Substitutions in a nanobody against a HicA family toxin

The target was a bacterial addiction module toxin of the HicA family.

Target sequence: MSGVIPSLSPKEVTSALERLGFTCHRQKGSHKIYVKDDHQVTVPFHAKDLKKGTLHQIIKGTGVSVEEFLKNL

Starting nanobody, numbered sequentially along the chain: EVQLVESGGGLVQPGGSLRLSCAASGFDFDDYWMSWVRQAPGKGLEWVAVILHNGRAADYVDSVKGRFTISRDNAKKSLYLQMNSLRAEDTAVYYCARIVITDYETLRVAFDVRGQGTLVTVSS

Here is the predicted structure of the unmutated complex.
């Protein structure tokens, strides 16, 4: 049986970003902007879980492999 | 060489509780996300719960949220499922499963190893 990645909250994602060395540069409305070196990712910061497509785009923006990102959750 | 061995199943009345255990061997347990899946009589496999490699987060199928708790003890290489408020619909063979990521572009996973399962029967 194939599954999908479990739903993750913005808090779980931003904690992983911090473990990877990103810092919150600014908050713009319902979005937080995280930066490290020349990489910038925007996290929609709601009380709800992130959609899979949004999570994938955030991971892509970090410049690390999906595997490395998931290890930091 | 890789092995997952489930235990703790049995017969229980509706509203009762059971705790399932899974002993893992032959691999680096704390490197993998782990899952419980179940197969009801005459049905296909259903994902029940998943837990991250470090135990920091878990998720559940909607039908068991609030009733089931997945947990792990990486020092003991063990996975657990606490099942409370059991219902007849929870009757199934429960399997411990190791998760691998099959497609990093779509974030899809598969269960590459599972045990032989433990039977849970919920009946009056």
């Amino acid at each position: 049986m194939s599954g999908v990645i479990p739903s993750l909250s913005p808090k779980e994602v931003t904690s992983a970003l911090e473990r990877l060395g990103f810092t919150c540069h600014r908050q713009k409305g319902s979005h937080k902007i995280y930066v490290k070196d020349d990489h910038q990712v925007t996290v929609p910061f709601h009380a709800k879980d992130l959609k899979k497509g949004t999570l994938h785009q955030i991971i892509k923006g970090t410049g690390v492999s999906v595997e490395e990102f998931l290890k930091n959750l | 060489e890789v092995q997952l061995v489930e235990s703790g199943g049995g017969l229980v009345q509706p509203g009762g509780s059971l705790r399932l255990s899974c002993a893992a061997s032959g691999f680096d347990f704390d490197d993998y996300w782990m899952s419980w899946v179940r197969q009801a009589p005459g049905k296909g496999l259903e994902w029940v719960a998943v837990i991250l490699h470090n135990g920091r987060a878990a998720d559940y199928v909607d039908s068991v949220k609030g009733r089931f708790t997945i947990s792990r003890d990486n020092a003991k290489k063990s996975l657990y499922l606490q099942m409370n408020s059991l219902r007849a619909e929870d009757t199934a063979v429960y399997y411990c499963a190791r998760i691998v990521i099959t497609d990093y572009e779509t974030l899809r996973v598969a269960f590459d190893v599972r045990g032989q399962g433990t039977l849970v029967t919920v009946s009056s």

All structures and outcomes here were predicted, and none was checked by experiment.

The first mutant was Asn54Arg in CDR2. The starting nanobody could not be placed reliably on the target, so Asn54 had no contacts to assign. Swapping in arginine was predicted to leave binding about the same. The complex remained poorly defined, and the starting sequence stayed as the working design.

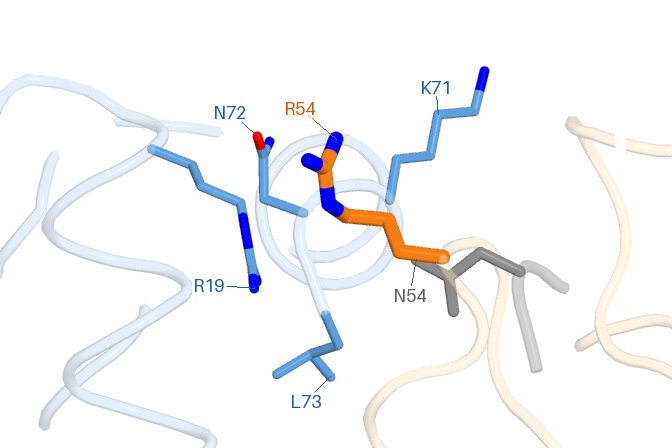
Asn54Arg, with the old side chain in gray, the new one in orange, and target Arg19, Lys71, Asn72 and Leu73 in blue. These views use one predicted model apiece and draw its polar contacts as dashes; the description keeps to bonds found in a majority of the models.

Asn54Arg/Tyr104Glu paired that substitution with one in CDR3, again with no defined contacts beforehand. The predicted verdict was a gain, and this became the working design. A pose emerged with Arg54 against target Arg19 and Leu73, and Glu104 against target Val66. Simple charge attraction was an unlikely explanation, since Arg54 lay near target Arg19 and Glu104 near target Glu67. Arginine alone had done little, so the change at 104 apparently mattered, by itself or in partnership.

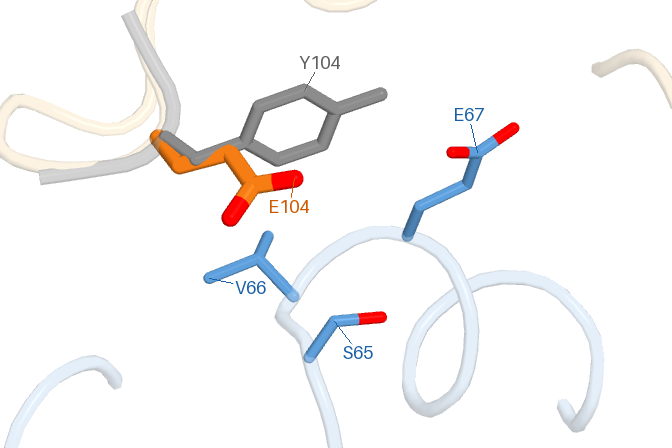
Tyr104Glu with target Ser65, Val66 and Glu67.

Trp33Phe shrank a CDR1 ring that touched target Ile5, Pro6, Leu70 and Leu73. Relative to the working design, it seemed to leave predicted complex formation unaffected, and it was not kept. Phe33 touched only target Ile5. Binder Arg56 lost its salt bridge to target Glu12 while binder Asp31 gained one to target Lys71, so losses and gains may have cancelled.

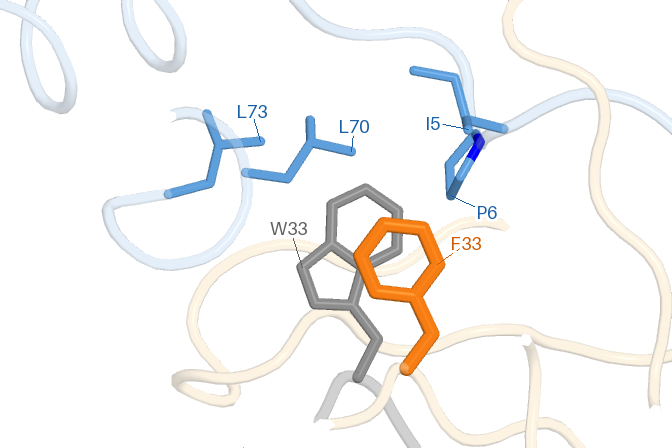
Trp33Phe with target Ile5, Pro6, Leu70 and Leu73.

Arg54Lys/Arg56Glu replaced the arginine lying against target Arg19 and Leu73 and the one paired with target Glu12. Against the working design, it lost heavily on predicted affinity, and no reliable pose remained. Glutamate at 56 would turn an attraction to target Glu12 into a repulsion, a plausible cause, though the lysine could also have contributed.

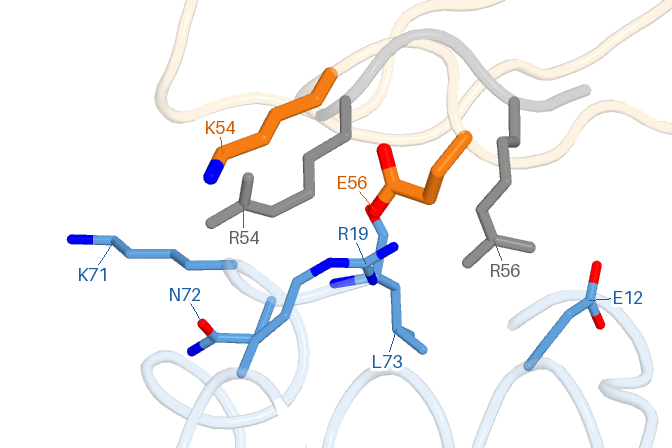
Arg54Lys/Arg56Glu laid onto the earlier design's pose, with target Glu12, Arg19 and Leu73.

His53Glu/Ala110Val changed both CDR2 and CDR3. His53 had touched target Leu70 and Lys71 and hydrogen bonded to the Leu70 backbone, while Ala110 had rested on target Ser2. In the modelled complex, this was a strongly affinity-reducing change, and the nanobody lost its defined placement. A carboxylate beside a leucine-rich surface could be costly, as could a branched side chain at 110, but the effects were not separated.

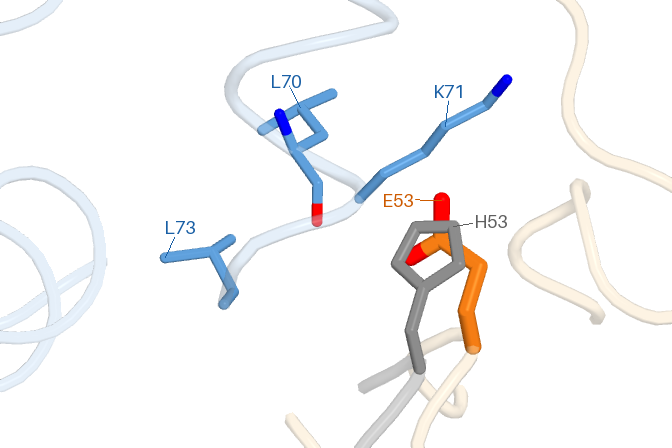
His53Glu with target Leu70, Lys71 and Leu73.

Trp33Phe/His53Pro replaced the tryptophan spanning target Ile5, Pro6, Leu70 and Leu73 and the histidine on target Leu70 and Lys71. Swapping in both made the nanobody a far stronger predicted binder and the new working design. Phe33 now reached target Pro6, Leu70 and Leu73, and Pro53 sat on Leu73. Binder Asp31 met target Lys71, and framework Val37 and Leu45 met target Met1, although the Arg56 salt bridge disappeared. Since Trp33Phe alone had been neutral, proline probably drove the gain, perhaps by holding CDR2 in a shape suited to the target's C-terminus.

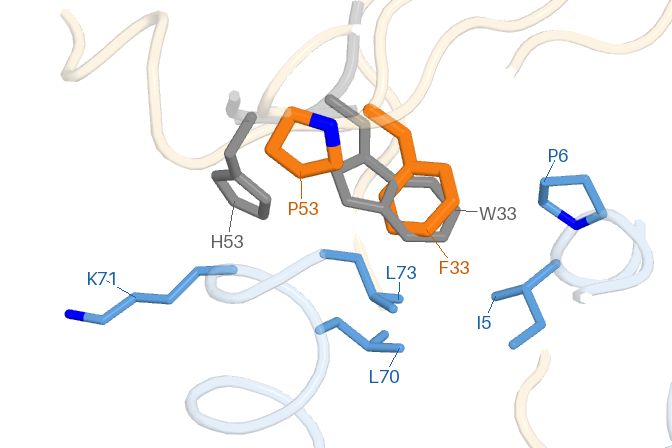
Trp33Phe/His53Pro with target Ile5, Pro6, Leu70, Lys71 and Leu73.

Val50Leu/Pro53Tyr enlarged CDR2 residues that touched target Pro6 and Leu73, respectively. The computed verdict was a loss. Leu50 still touched target Pro6, but Tyr53 lay on target Leu70 and Lys71, and binder Phe33 traded target Pro6 and Leu73 for Ile5. Extra bulk at either position may have disturbed the neighboring packing.

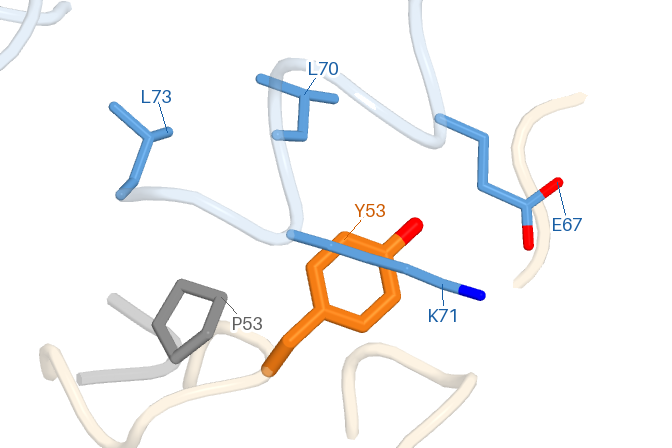
Pro53Tyr with target Glu67, Leu70, Lys71 and Leu73.

Val109Phe altered a CDR3 residue that lay along target Gly3, Val4 and Ile5, with a main-chain hydrogen bond to Gly3. Relative to the working design, it was predicted to favor complex formation, and it was carried forward. Phe109 kept the same partners and hydrogen bond. Binder Phe33, Trp47 and Leu52 picked up target Ile5, Met1 and Pro6, respectively, while some packing on target Glu12 and His56 was lost. The larger ring probably covered the target's nonpolar N-terminal segment more fully.

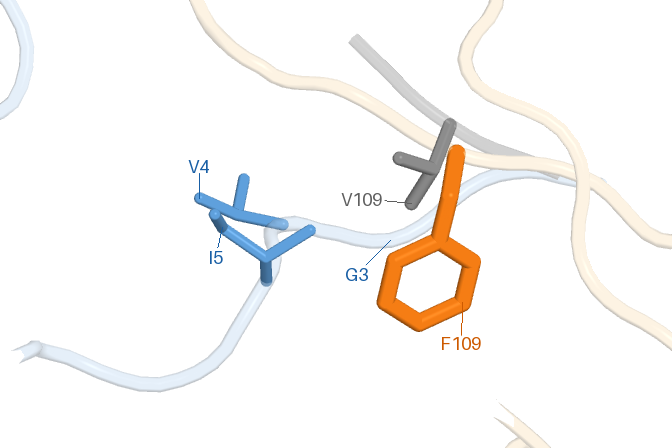
Val109Phe with target Gly3, Val4 and Ile5.

Pro53Phe replaced the proline, which now touched target Lys71 and Leu73. Against the working design, it lost by a wide margin on predicted affinity. Like histidine and tyrosine before it, Phe53 settled on target Leu70 and Lys71 instead of Leu73. Binder Phe33 lost target Pro6, and binder Leu52 lost target Leu8. This single substitution suggested that a compact, constrained residue at 53 helped seat its neighbors.

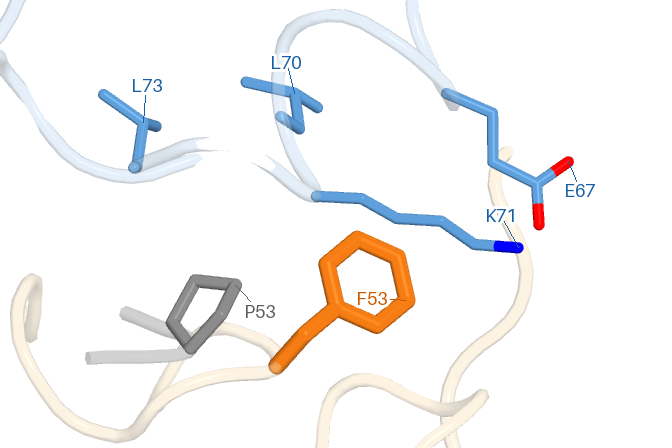
Pro53Phe with target Glu67, Leu70, Lys71 and Leu73.

Asp28Thr changed a CDR1 residue that had no consistent contact with the target. In the modelled complex, it was an affinity-neutral change and was not retained. Thr28 found no partner either, which probably explained why removing the charge mattered so little.

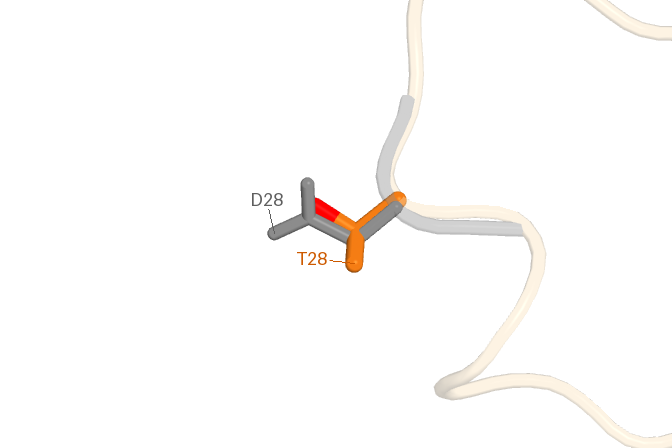
Asp28Thr, with no target residue close enough to draw.

Asp31Ile/Leu52Asp replaced a CDR1 aspartate on target Lys71 and a CDR2 leucine among target Pro6, Leu8 and Leu73. Swapping in the pair left a much weaker predicted binder with no dependable pose. Burying aspartate among nonpolar side chains, where it would have to shed its water, was the likelier problem. Losing the acid near target Lys71 may have added to it.

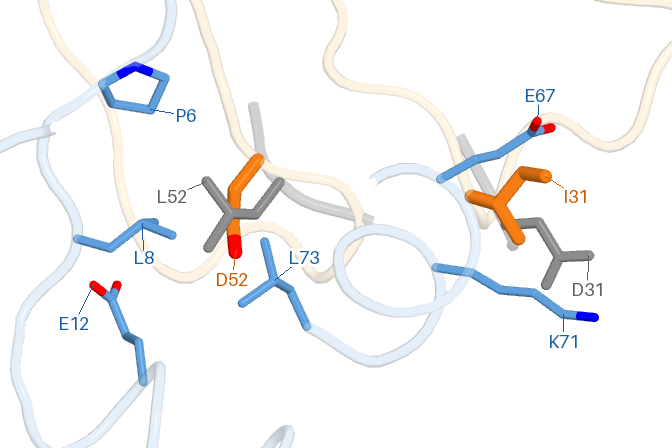
Asp31Ile/Leu52Asp with target Pro6, Leu8, Lys71 and Leu73.

Arg54Asn/Glu104Tyr restored the starting residues at both sites. Arg54 had touched target Arg19, Asn72 and Leu73 and hydrogen bonded to the target backbone from Lys71 to Leu73. Glu104 had touched target Val66, with its backbone bonded to target His56. The predicted verdict was a large loss, and the pose became uncertain. The later gains apparently still depended on one or both of these residues.

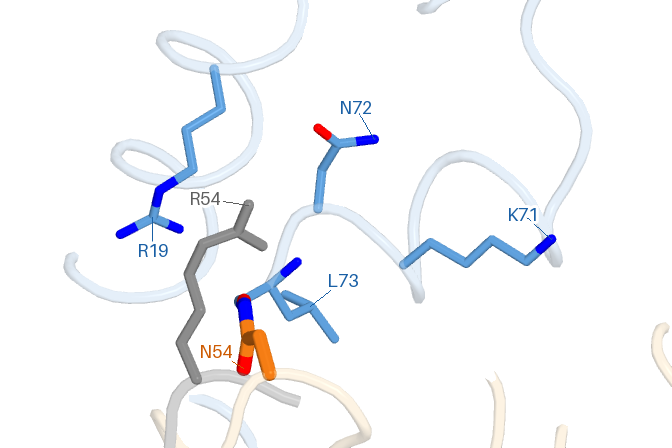
Arg54Asn with target Arg19, Lys71, Asn72 and Leu73.

Arg54Asn/Thr106Ser removed the same arginine from the target's C-terminus and trimmed a CDR3 threonine that only grazed target Val4 and Lys52. Relative to the working design, it was predicted to strongly disfavor complex formation. No clear pose survived, even with Glu104 present. Given how little Thr106 touched, losing the arginine's reach and hydrogen bonding was the more plausible cause, although serine was never tested alone.

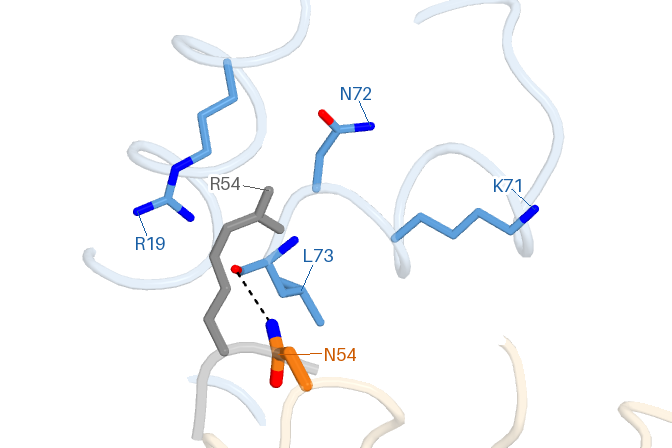
Arg54Asn shown beside target Arg19 and Lys71 to Leu73.

Ile101Trp/Phe109Gln changed the CDR3 isoleucine on target Leu70 and the phenylalanine along target Gly3, Val4 and Ile5. Against the working design, it lost badly on computed affinity. Trp101 touched target Ile5 and Leu70. Gln109 hydrogen bonded to the backbone of target Val4 but no longer reached Ile5, and neither did binder Phe33. A polar side chain may have been a poor exchange for the ring, or tryptophan may have crowded the patch.

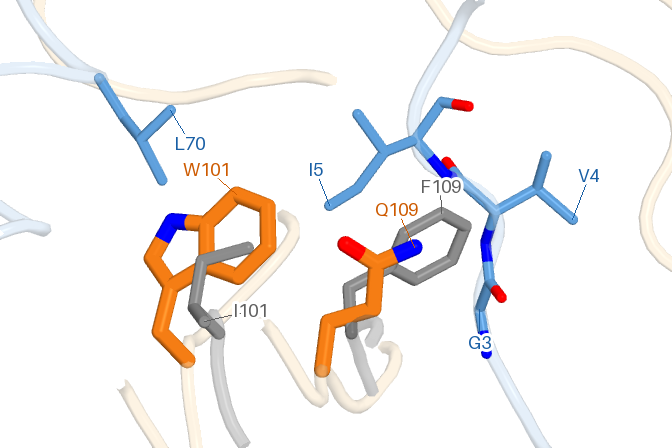
Ile101Trp/Phe109Gln with target Gly3, Val4, Ile5 and Leu70.

Glu104Trp replaced the glutamate that rested on target Val66 and bonded through its backbone to target His56. In the modelled complex, this was an affinity-reducing change. Trp104 kept that bond and spread over target Leu55, His56, Ile59 and Val66, but binder Glu105 lost target His56 and binder Leu107 lost target Leu55. The ring may have gained its contacts at its neighbors' expense, consistent with the poor showing of designs carrying Tyr104.

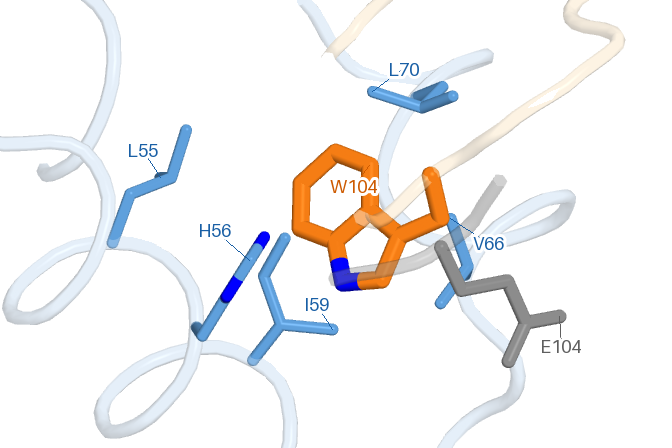
Glu104Trp with target Leu55, His56, Ile59, Val66 and Leu70.

Ala57Pro changed a CDR2 residue that only brushed target Glu12. Swapping in proline gave a stronger predicted binder, which became the working design. Pro57 had no persistent target contact itself. Next to it, however, Arg56 regained its salt bridge to target Glu12, bonded to the backbone of target Ser7 and moved away from target Arg19. Binder Ala58 met target Pro6, while Phe33 and Leu52 gave up target Ile5 and Pro6, respectively. Proline probably acted indirectly, by shaping the loop.

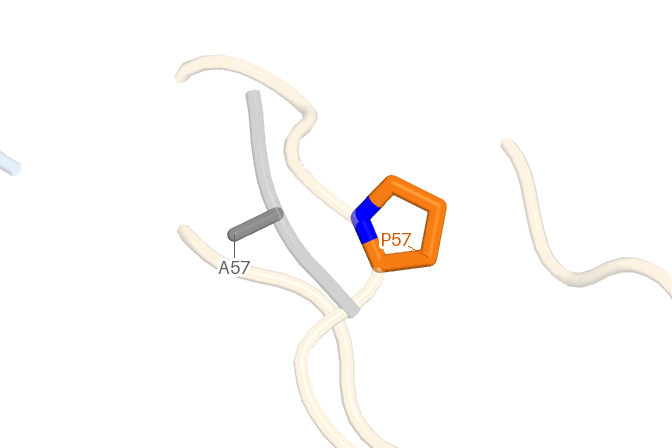
Ala57Pro, with the old binder laid onto the new pose and no target residue close enough to draw.

The best design overall was Trp33Phe/His53Pro/Asn54Arg/Ala57Pro/Tyr104Glu/Val109Phe. It had a confidently modelled interface and was predicted to bind far better than the start.

Final sequence: EVQLVESGGGLVQPGGSLRLSCAASGFDFDDYFMSWVRQAPGKGLEWVAVILPRGRPADYVDSVKGRFTISRDNAKKSLYLQMNSLRAEDTAVYYCARIVITDEETLRFAFDVRGQGTLVTVSS

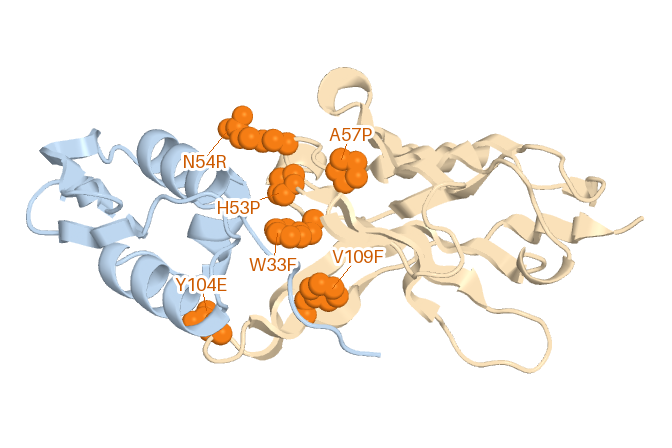
The whole final complex, with the target in pale blue, the binder in pale orange and side chains that differ from the start as orange spheres.

The predictions favored a binder that covered the target's N-terminal segment and C-terminal leucines with nonpolar side chains. Binder Phe33, Val50, Leu52 and Ile101 shared the patch around target Pro6, Leu8, Leu70 and Leu73, while framework Val37, Leu45 and Trp47 held target Met1. In CDR3, Leu107 and Phe109 paired with the target backbone at Ile5 and Gly3, and an aromatic ring at 109 did better than valine. In CDR2, the predictions favored proline at 53 and 57, arginine at 54 against the target's C-terminus, and a positive charge at 56 near target Glu12. Glutamate was the best residue tried at 104.

They disfavored large aromatics at 53 and 104. With less certainty, because the evidence came from paired substitutions, they also disfavored acids at 52, 53 or 56, replacing Arg54, and a polar side chain at 109.